The target is a YolD-like family protein from Bacillus. Its site is a largely helical surface that mixes hydrophobic and charged side chains, bordered by strands and a loop.

Target sequence: MKFILPEHNEALRQLHLAKKIERLVLSPEQLEEFEYTIATAMSEDLALNFDLFDNRFVREITGKVGYVDHLRKEFKVKDDRGDTNFIRFADILNVKTP

The binder is an antibody Fv. Its residues are marked HC (heavy chain) or LC (light chain) and numbered sequentially along each chain; unmarked residues belong to the target.

Starting design: VH: QVQLKQSDAELVKPGASVKISCKASGYPSHIYPTHWVKQKPEQGLDWIGYIDVMNGQIKYNEKFKDKVTLTADKSSSTASMHLNSLTSEDSAVYFCKRDLVFRLYWGQGTTLTVSS VL: DILMTQSHKFMSTSVGDRVSITCKASQDVGLEIAWYQQKPGRSPKVLIYSYLIRATGVPDRFTGSGSGTDFTLTISNVQSEDLTDYFCQQSYHYPQTFGVGTKLELK

Computed backbone of the complex, before any changes:
């Protein structure tokens, strides 16, 4: 286990900002496809498979969007195990139908 | 592709009311809230409020709460803004817009002119 | 309400130059800044959203940067069609608020 020192607070802030840099590799066409996929699945009450940026790693969640928080810019998703997950729009790297 | 098409320009007399509409196409229209924005020349843009059919929410900027009523009709994919008791200060271009997950879309604008 | 300040109402430039337009928020707005271009009589065109993500079809000479309260739109290799109005918007707090704009003019 590594200790967190006070000077690491700036490093953690810079890592958070790097998530936005990572999303610059997604093409505009991919983002439009993701947008359509999300809207369609929500309208038809279908599950989605999300690939999410999680601190340098890709994390996968499959479930239905139950609520959209437009202020916080996040989805509330109940996964296939019954657990509730909060997915920030900014963390989405990929989305598709299962 | 998402498109937001607004109703035609309006010329109205002081004291009247008007409805400005915004029809969405390209996605299921009820998924995302419709926002409204007022633009007067040389005065910048003011956010009026939004209507969110999916979550059943309406929020107004306090500046406009007594002037504006927002409605939406899911079956026609149309959001509407009703302005009451019009004065010359209400003359402006009014836009609808949508903030999606990855995109922002604006309508073409509706010019409202309030003239005696 | 969150005040969005663009310090220059007008900026003069030449075709081929590099120009930076700044926007300062009165509070932290996270990463939820959009940049717009607007030509007279037209609706705003989204250039950048989430402070650094270029919208579809926007040339790569437009870039966004910044953090916290200080944000910048940079236009490299300015073209004649870029000589118009630019403004920022925060969508992190309600009411959403806009900068008053910066007009980019030919020197």
């Amino acid at each position: 286990m590594k200790f967190i020192l006070p000077e690491h607070n700036e490093a953690l802030r810079q890592l958070h900002l790097a998530k936005k840099i990572e999303r610059l590799v997604l093409s505009p066409e991919q983002l439009e496809e993701f947008e359509y996929t999300i809207a369609t699945a929500m309208s038809e009450d279908l599950a989605l498979n999300f690939d999410l940026f999680d601190n340098r790693f890709v994390r996968e969640i499959t479930g239905k969007v139950g609520y959209v928080d437009h202020l916080r810019k996040e989805f509330k998703v109940k996964d296939d195990r019954g657990d509730t997950n909060f997915i920030r729009f900014a963390d989405i790297l990929n989305v598709k139908t299962p | 592709q998402v498109q937001l098409k607004q109703s035609d320009a309006e010329l109205v007399k002081p004291g009247a009311s008007v409805k400005i509409s915004c029809k969405a196409s390209g996605y299921p229209s009820h998924i995302y809230p419709t926002h409204w924005v007022k633009q007067k020349p040389e005065q910048g843009l003011d956010w009026i409020g939004y209507i969110d059919v999916m979550n059943g929410q309406i929020k107004y900027n306090e500046k406009f709460k007594d002037k504006v009523t927002l409605t939406a009709d899911k079956s026609s994919s149309t959001a509407s803004m009703h302005l009451n008791s019009l004065t010359s200060e209400d003359s402006a271009v009014y836009f609808c817009k949508r903030d999606l997950v990855f995109r922002l879309y604006w309508g073409q604008g509706t010019t409202l002119t309030v003239s005696s | 309400d969150i005040l969005m300040t663009q310090s220059h109402k007008f900026m003069s430039t030449s075709v081929g130059d590099r120009v930076s337009i700044t926007c300062k928020a009165s509070q932290d707005v996270g990463l939820e800044i959009a940049w717009y271009q607007q030509k007279p009589g037209r609706s705003p065109k989204v250039l950048i959203y989430s402070y650094l993500i270029r919208a579809t079809g926007v040339p790569d000479r437009f870039t966004g940067s910044g953090s916290g309260t200080d944000f910048t739109l940079t236009i490299s290799n300015v073209q004649s069609e870029d000589l118009t109005d630019y403004f920022c918007q925060q969508s992190y707090h309600y009411p959403q608020t806009f900068g008053v704009g910066t007009k980019l003019e030919l020197k």

All structures and effects on binding are computed, and none has been tested experimentally.

## Design 1

Does binding get worse or better with HC phenylalanine 102 to tyrosine and LC leucine 52 to serine?

Result: Worse, the prediction says. In CDR-H3, HC Phe102 packs against target Leu31, Phe34, Glu35 and Ile92. Tyrosine loses Ile92, perhaps because its hydroxyl suits this hydrophobic patch poorly. The LC serine also gives up a faint contact with Leu24.

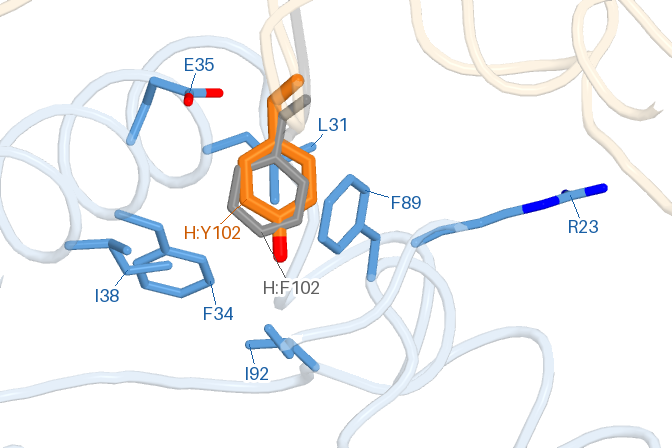
HC phenylalanine 102 to tyrosine near target Leu31, Phe34 and Ile92, with the old side chain gray, the new one orange and target residues blue. Each close-up shows one of several predicted models, with close polar atoms joined by dashes; the discussion ignores those that don't recur across predictions.

## Design 2

Statement: HC proline 28 to histidine with HC tyrosine 32 to arginine would impair recognition. True?

Result: True; predicted recognition suffers greatly. In the original CDR-H1, HC Pro28 rests on Ser43, while HC Tyr32 hydrogen-bonds to Glu35 and packs against His70. The mutant has no reliable modeled placement, leaving the cause unclear.

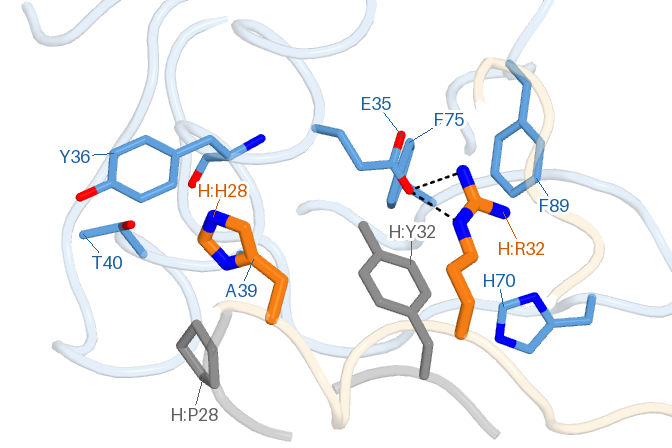
HC proline 28 to histidine and tyrosine 32 to arginine near target Glu35, Ala39 and His70.

## Design 3

You need to match the best design so far. Does HC proline 33 to lysine with LC tyrosine 51 to glutamate clear that bar?

Result: No, it is predicted to fall short. HC Pro33 packs against His70, whereas the flexible lysine only grazes His70 and Tyr67. The LC glutamate merely brushes Ala90. A salt bridge to Lys73 appears elsewhere, but CDR-H2 loses contact with Met42, Tyr67 and Val68.

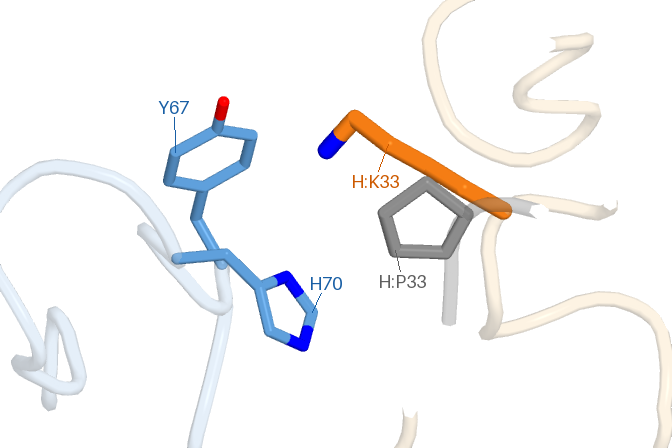
HC proline 33 to lysine beside target Tyr67 and His70.

## Design 4

Does HC leucine 100 to isoleucine with LC tyrosine 92 to proline reduce affinity?

Result: Yes, predicted affinity drops sharply. Beforehand, HC Leu100 packs against Glu35 and LC Tyr92 brushes Leu71. No dependable complex emerges afterward. Both replacements restrict the backbone and might distort their CDR3 loops.

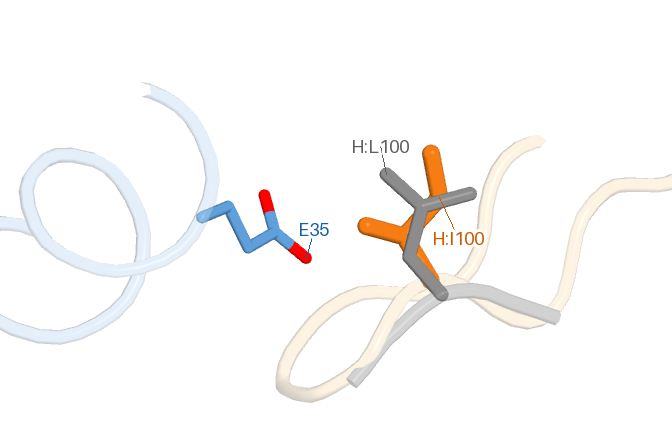
HC leucine 100 to isoleucine beside target Glu35.

## Design 5

True or false: HC histidine 30 to tyrosine with HC aspartate 52 to tyrosine would favor binding.

Result: False; the pair is predicted to disfavor it strongly. HC Tyr30 loosens the contact with Ser43, while HC Tyr52 packs against His70, which aspartate only grazed. HC Asn55 loses its hydrogen bond to the Val68 backbone and HC Phe102 its packing on Glu35, suggesting that the added bulk disturbs the fit.

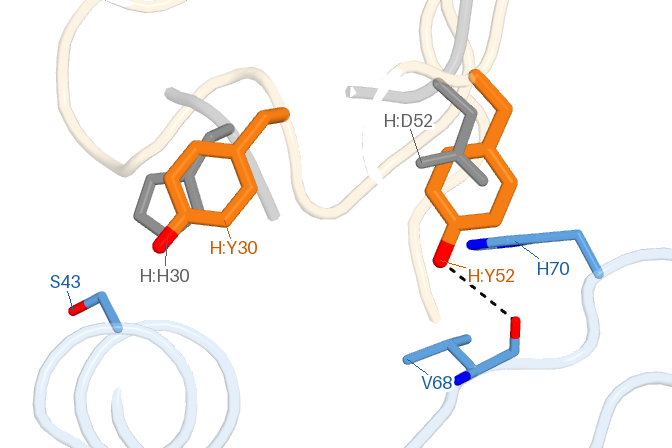
HC histidine 30 and aspartate 52, each to tyrosine, near target Ser43, Val68 and His70.

## Design 6

Is binding worse or better with HC asparagine 55 to tryptophan and HC phenylalanine 102 to leucine?

Result: Much worse, by prediction, and the binder's position becomes uncertain. HC Asn55 originally packs against Tyr67 and bonds to the Val68 backbone. Tryptophan may be too bulky there, or leucine too small for the patch that HC Phe102 covers.

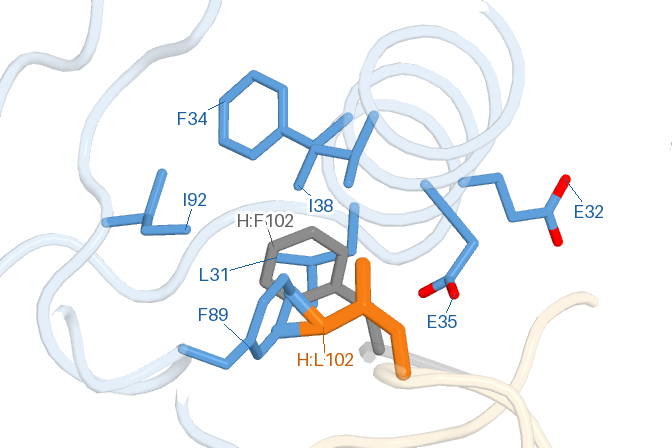
HC phenylalanine 102 to leucine near target Leu31, Phe34 and Ile92.

## Design 7

Statement: HC leucine 100 to glutamate with HC phenylalanine 102 to valine would impair recognition. True?

Result: True, as modeled. The new glutamate lies close to target Glu35, where like charges probably repel. Valine trades Phe34 and Ile92 for Glu32 and Phe89, and the binder shifts, losing contacts with Met42, Val68 and Lys73.

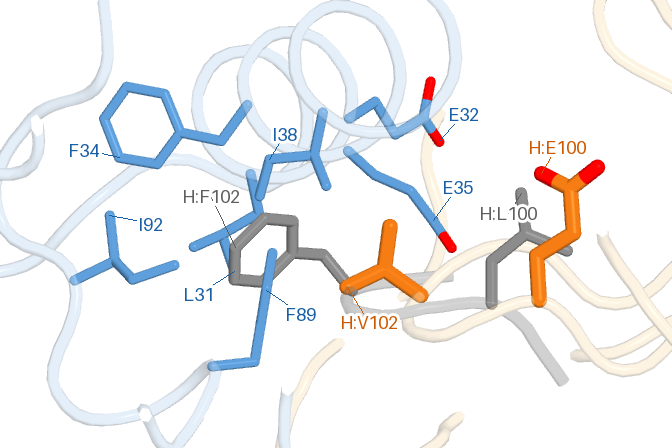
HC leucine 100 to glutamate and phenylalanine 102 to valine near target Leu31, Glu35 and Phe89.

## Design 8

Does HC tyrosine 32 to phenylalanine with HC aspartate 52 to alanine at least match the best design so far?

Result: No, its predicted binding is weaker. Without the hydroxyl, HC Phe32 cannot hydrogen-bond to Glu35, and it only skims Ala39 and His70. HC Ala52 packs against His70 and nearby residues reach Leu71, apparently without making up the difference.

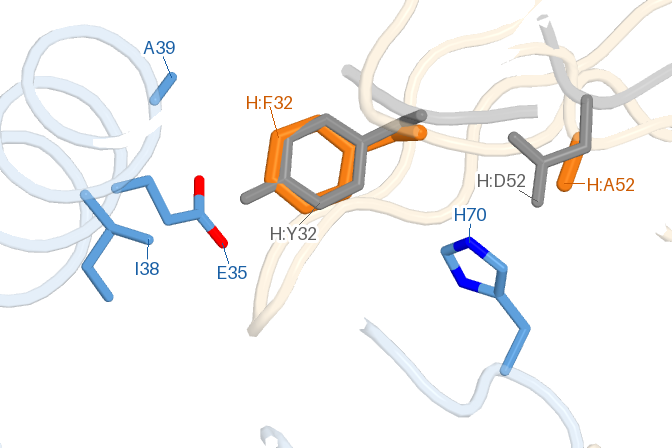
HC tyrosine 32 to phenylalanine and aspartate 52 to alanine near target Glu35 and His70.

## Design 9

Does HC leucine 100 to arginine with LC serine 50 to lysine reduce affinity?

Result: Yes, the computed loss is large. Arginine could in principle pair with Glu35, where leucine packs, but no convincing complex forms. LC Ser50 had no stable target contact, and the contacts cannot show which added charge matters.

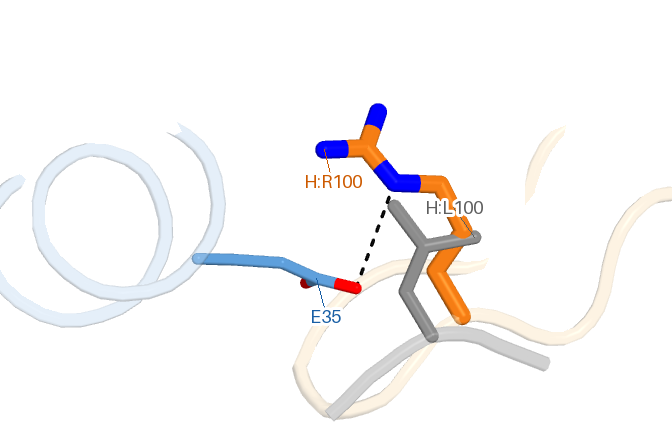
HC leucine 100 to arginine beside target Glu35.

## Design 10

True or false: HC isoleucine 31 to valine with HC methionine 54 to phenylalanine would favor binding.

Result: True, according to the prediction. The smaller valine keeps Ala39, Met42 and Ser43. In CDR-H2, methionine reached only Met42, while phenylalanine also covers Val65, Gly66 and Val68. That broader packing may outweigh the loss of the hydrogen bond from HC Tyr32 to Glu35. Both mutations carry forward.

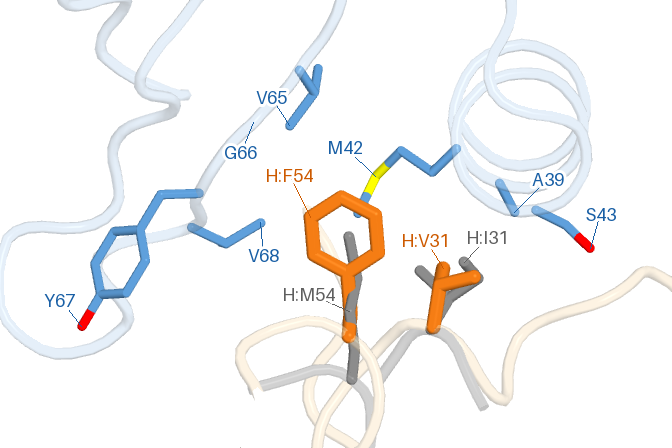
HC isoleucine 31 to valine and methionine 54 to phenylalanine near target Ala39, Met42 and Val68.

## Design 11

Does binding get worse or better with HC asparagine 55 to glutamine and HC phenylalanine 102 to proline?

Result: Most likely worse. Glutamine keeps asparagine's contacts and adds packing on Val68. Proline, lacking a backbone NH, loses the hydrogen bond to Glu35, along with Leu31, Phe34 and Ile92, though it reaches Phe89. The binder shifts, making proline the likelier cause.

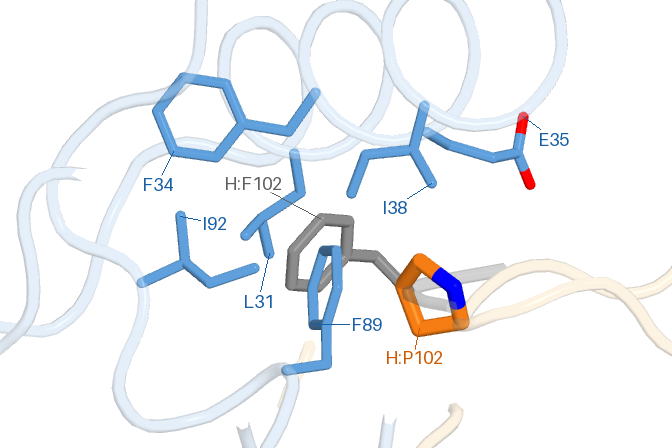
HC phenylalanine 102 to proline near target Phe34, Glu35 and Phe89.

## Design 12

Statement: HC proline 33 to leucine with HC leucine 100 to asparagine would impair recognition. True?

Result: True, and the predicted impairment is severe. HC Leu33 still packs against His70, and HC Asn100 even adds a hydrogen bond to Glu35. These contacts do not explain the drop, although rearranged CDR-H1 packing around Thr40 and Ser43 suggests that proline helps shape that loop.

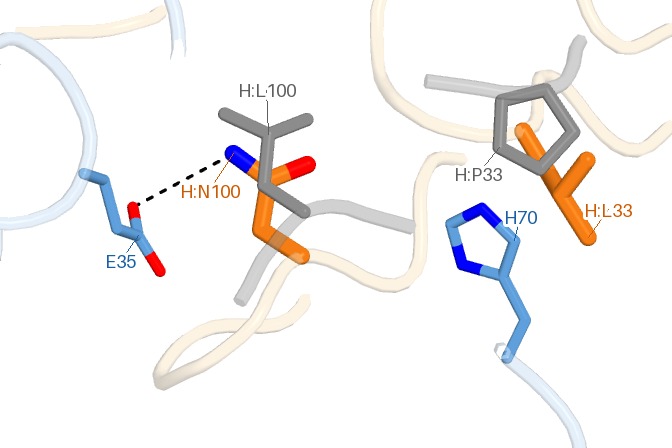
HC proline 33 to leucine and leucine 100 to asparagine beside target His70 and Glu35.

## Design 13

Does HC asparagine 55 to glutamine with LC glutamate 32 to aspartate at least match the best design so far?

Result: Yes, and it is predicted to surpass it. Glutamine again adds packing on Val68 while keeping the backbone hydrogen bond. In CDR-L1, glutamate only packed against Lys73, but the shorter aspartate also forms a salt bridge. Either gain could help, even as HC Phe54 loses Val65, Gly66 and Val68. Both mutations are kept.

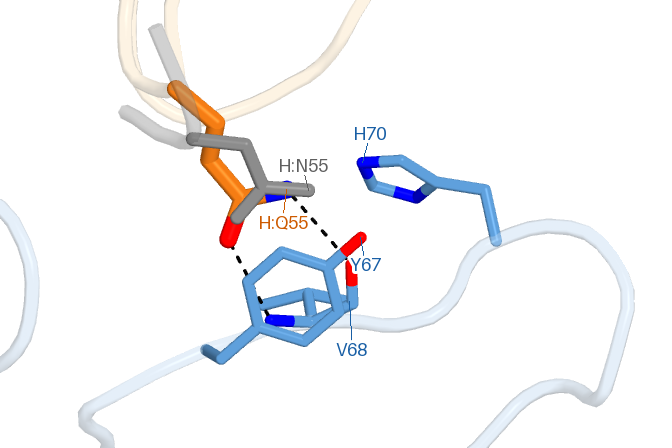
HC asparagine 55 to glutamine beside target Tyr67, Val68 and His70.

## Design 14

Does HC histidine 30 to aspartate with HC arginine 103 to phenylalanine reduce affinity?

Result: No, it raises predicted affinity. HC Phe103 gives up arginine's salt bridge with Glu32 but packs against Leu31, Glu32 and Glu35, keeping the backbone hydrogen bond to Glu35. Covering this helix may be worth more than pairing charges. HC Asp30 drops a faint contact with Ser43. Both mutations carry forward.

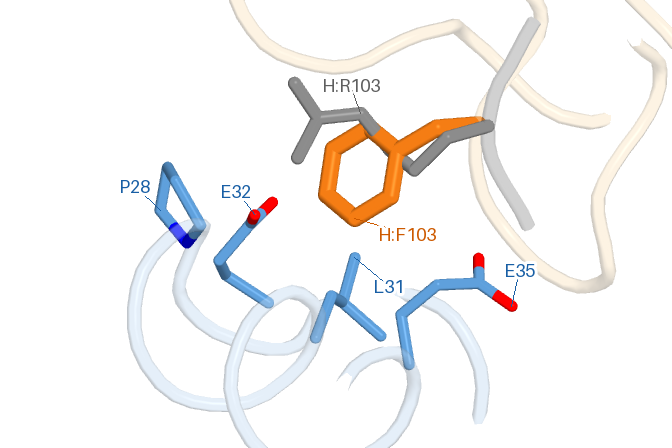
HC arginine 103 to phenylalanine near target Leu31, Glu32 and Glu35.

## Design 15

True or false: HC proline 33 to isoleucine with LC tyrosine 92 to asparagine would favor binding.

Result: False; it is expected to disfavor binding. Isoleucine keeps His70, but HC Tyr27 loses Glu35 and Ala39, again hinting at a reshaped CDR-H1. LC Tyr92 now packs against and hydrogen-bonds to Arg72, whereas asparagine only brushes Leu71.

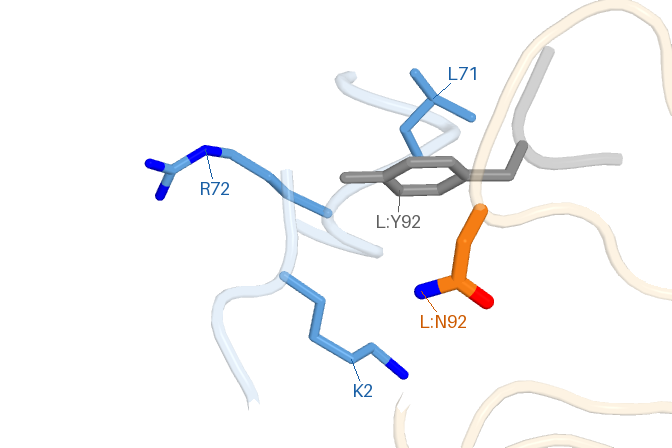
LC tyrosine 92 to asparagine beside target Leu71 and Arg72.

## Design 16

Is binding worse or better with HC valine 101 to isoleucine and LC tyrosine 92 to asparagine?

Result: Most likely neither. Isoleucine retains valine's contacts with Phe75 and Phe89 and its backbone bond to Glu35, and adds packing on Glu35. LC Asn92 again loses Arg72, so either both effects are small or they cancel. Neither mutation is kept.

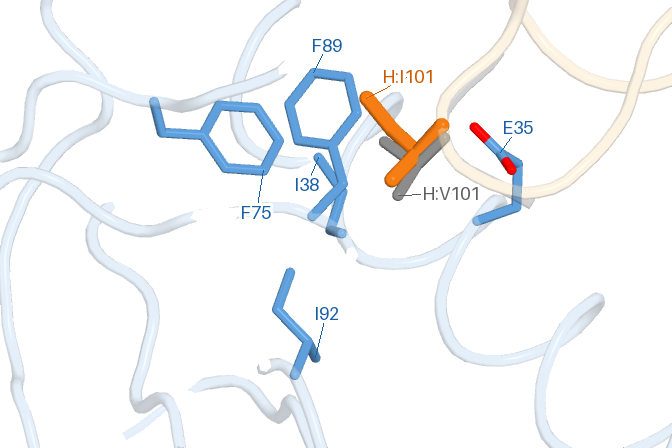
HC valine 101 to isoleucine near target Glu35, Phe75 and Phe89.

## Design 17

Statement: LC aspartate 32 to tyrosine with LC tyrosine 92 to asparagine would impair recognition. True?

Result: Not true; predicted recognition stays about steady. LC Tyr32 loses the salt bridge but packs against Arg72 and Lys73 and bonds to the Arg72 backbone, perhaps replacing what LC Tyr92 supplied. Neither mutation is kept. With LC Asn92 tolerated twice, HC Ile33 is the likelier cause of the drop in design 15.

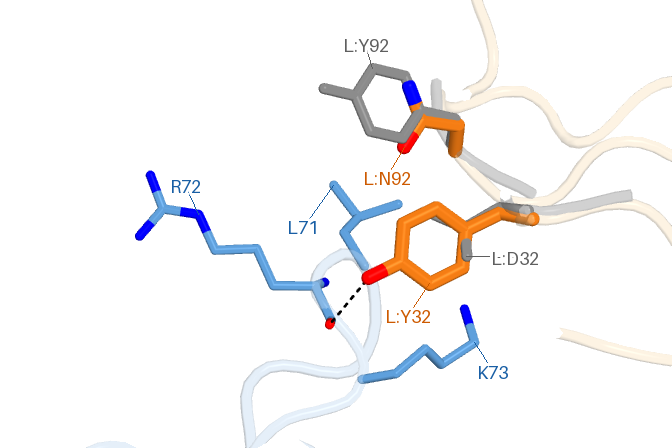
LC aspartate 32 to tyrosine and tyrosine 92 to asparagine near target Arg72 and Lys73.

## What the target wants

Design 14 is the best overall, with a confidently modeled interface and far better predicted binding than the start. It carries HC Asp30, Val31, Phe54, Gln55 and Phe103, plus LC Asp32.

Final sequence: VH: QVQLKQSDAELVKPGASVKISCKASGYPSDVYPTHWVKQKPEQGLDWIGYIDVFQGQIKYNEKFKDKVTLTADKSSSTASMHLNSLTSEDSAVYFCKRDLVFFLYWGQGTTLTVSS VL: DILMTQSHKFMSTSVGDRVSITCKASQDVGLDIAWYQQKPGRSPKVLIYSYLIRATGVPDRFTGSGSGTDFTLTISNVQSEDLTDYFCQQSYHYPQTFGVGTKLELK

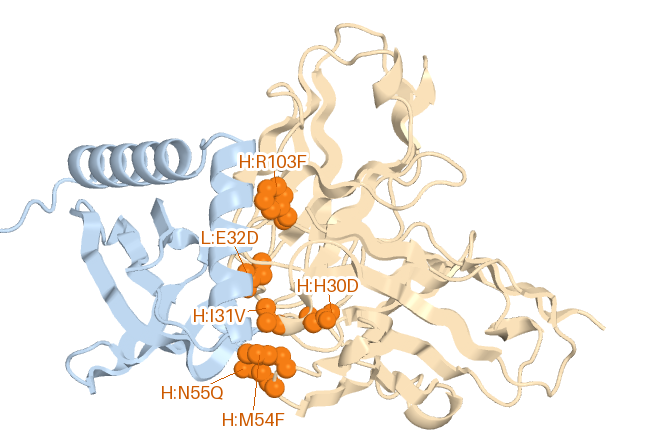
The final complex, with the target pale blue, the binder pale orange and side chains that differ from the start as orange spheres.

The predictions favor a hydrophobic CDR-H3: leucine at HC 100, valine or isoleucine at HC 101 against Phe75 and Phe89, and phenylalanine at HC 102 and 103 around Leu31. Backbone hydrogen bonds from this loop hold Glu35.

Around that core, they favor valine at HC 31 and phenylalanine at HC 54 against Met42, proline at HC 33 against His70, and glutamine at HC 55 reaching the Val68 backbone. At Arg72 and Lys73, either aspartate or tyrosine suits LC 32 in the combinations tried.

They argue against replacing HC Pro33, Leu100 or Phe102, removing the aromatic ring at HC 32 or its hydroxyl, and placing a negative charge beside Glu35. Because every design changes two residues, these preferences at single positions remain inferences.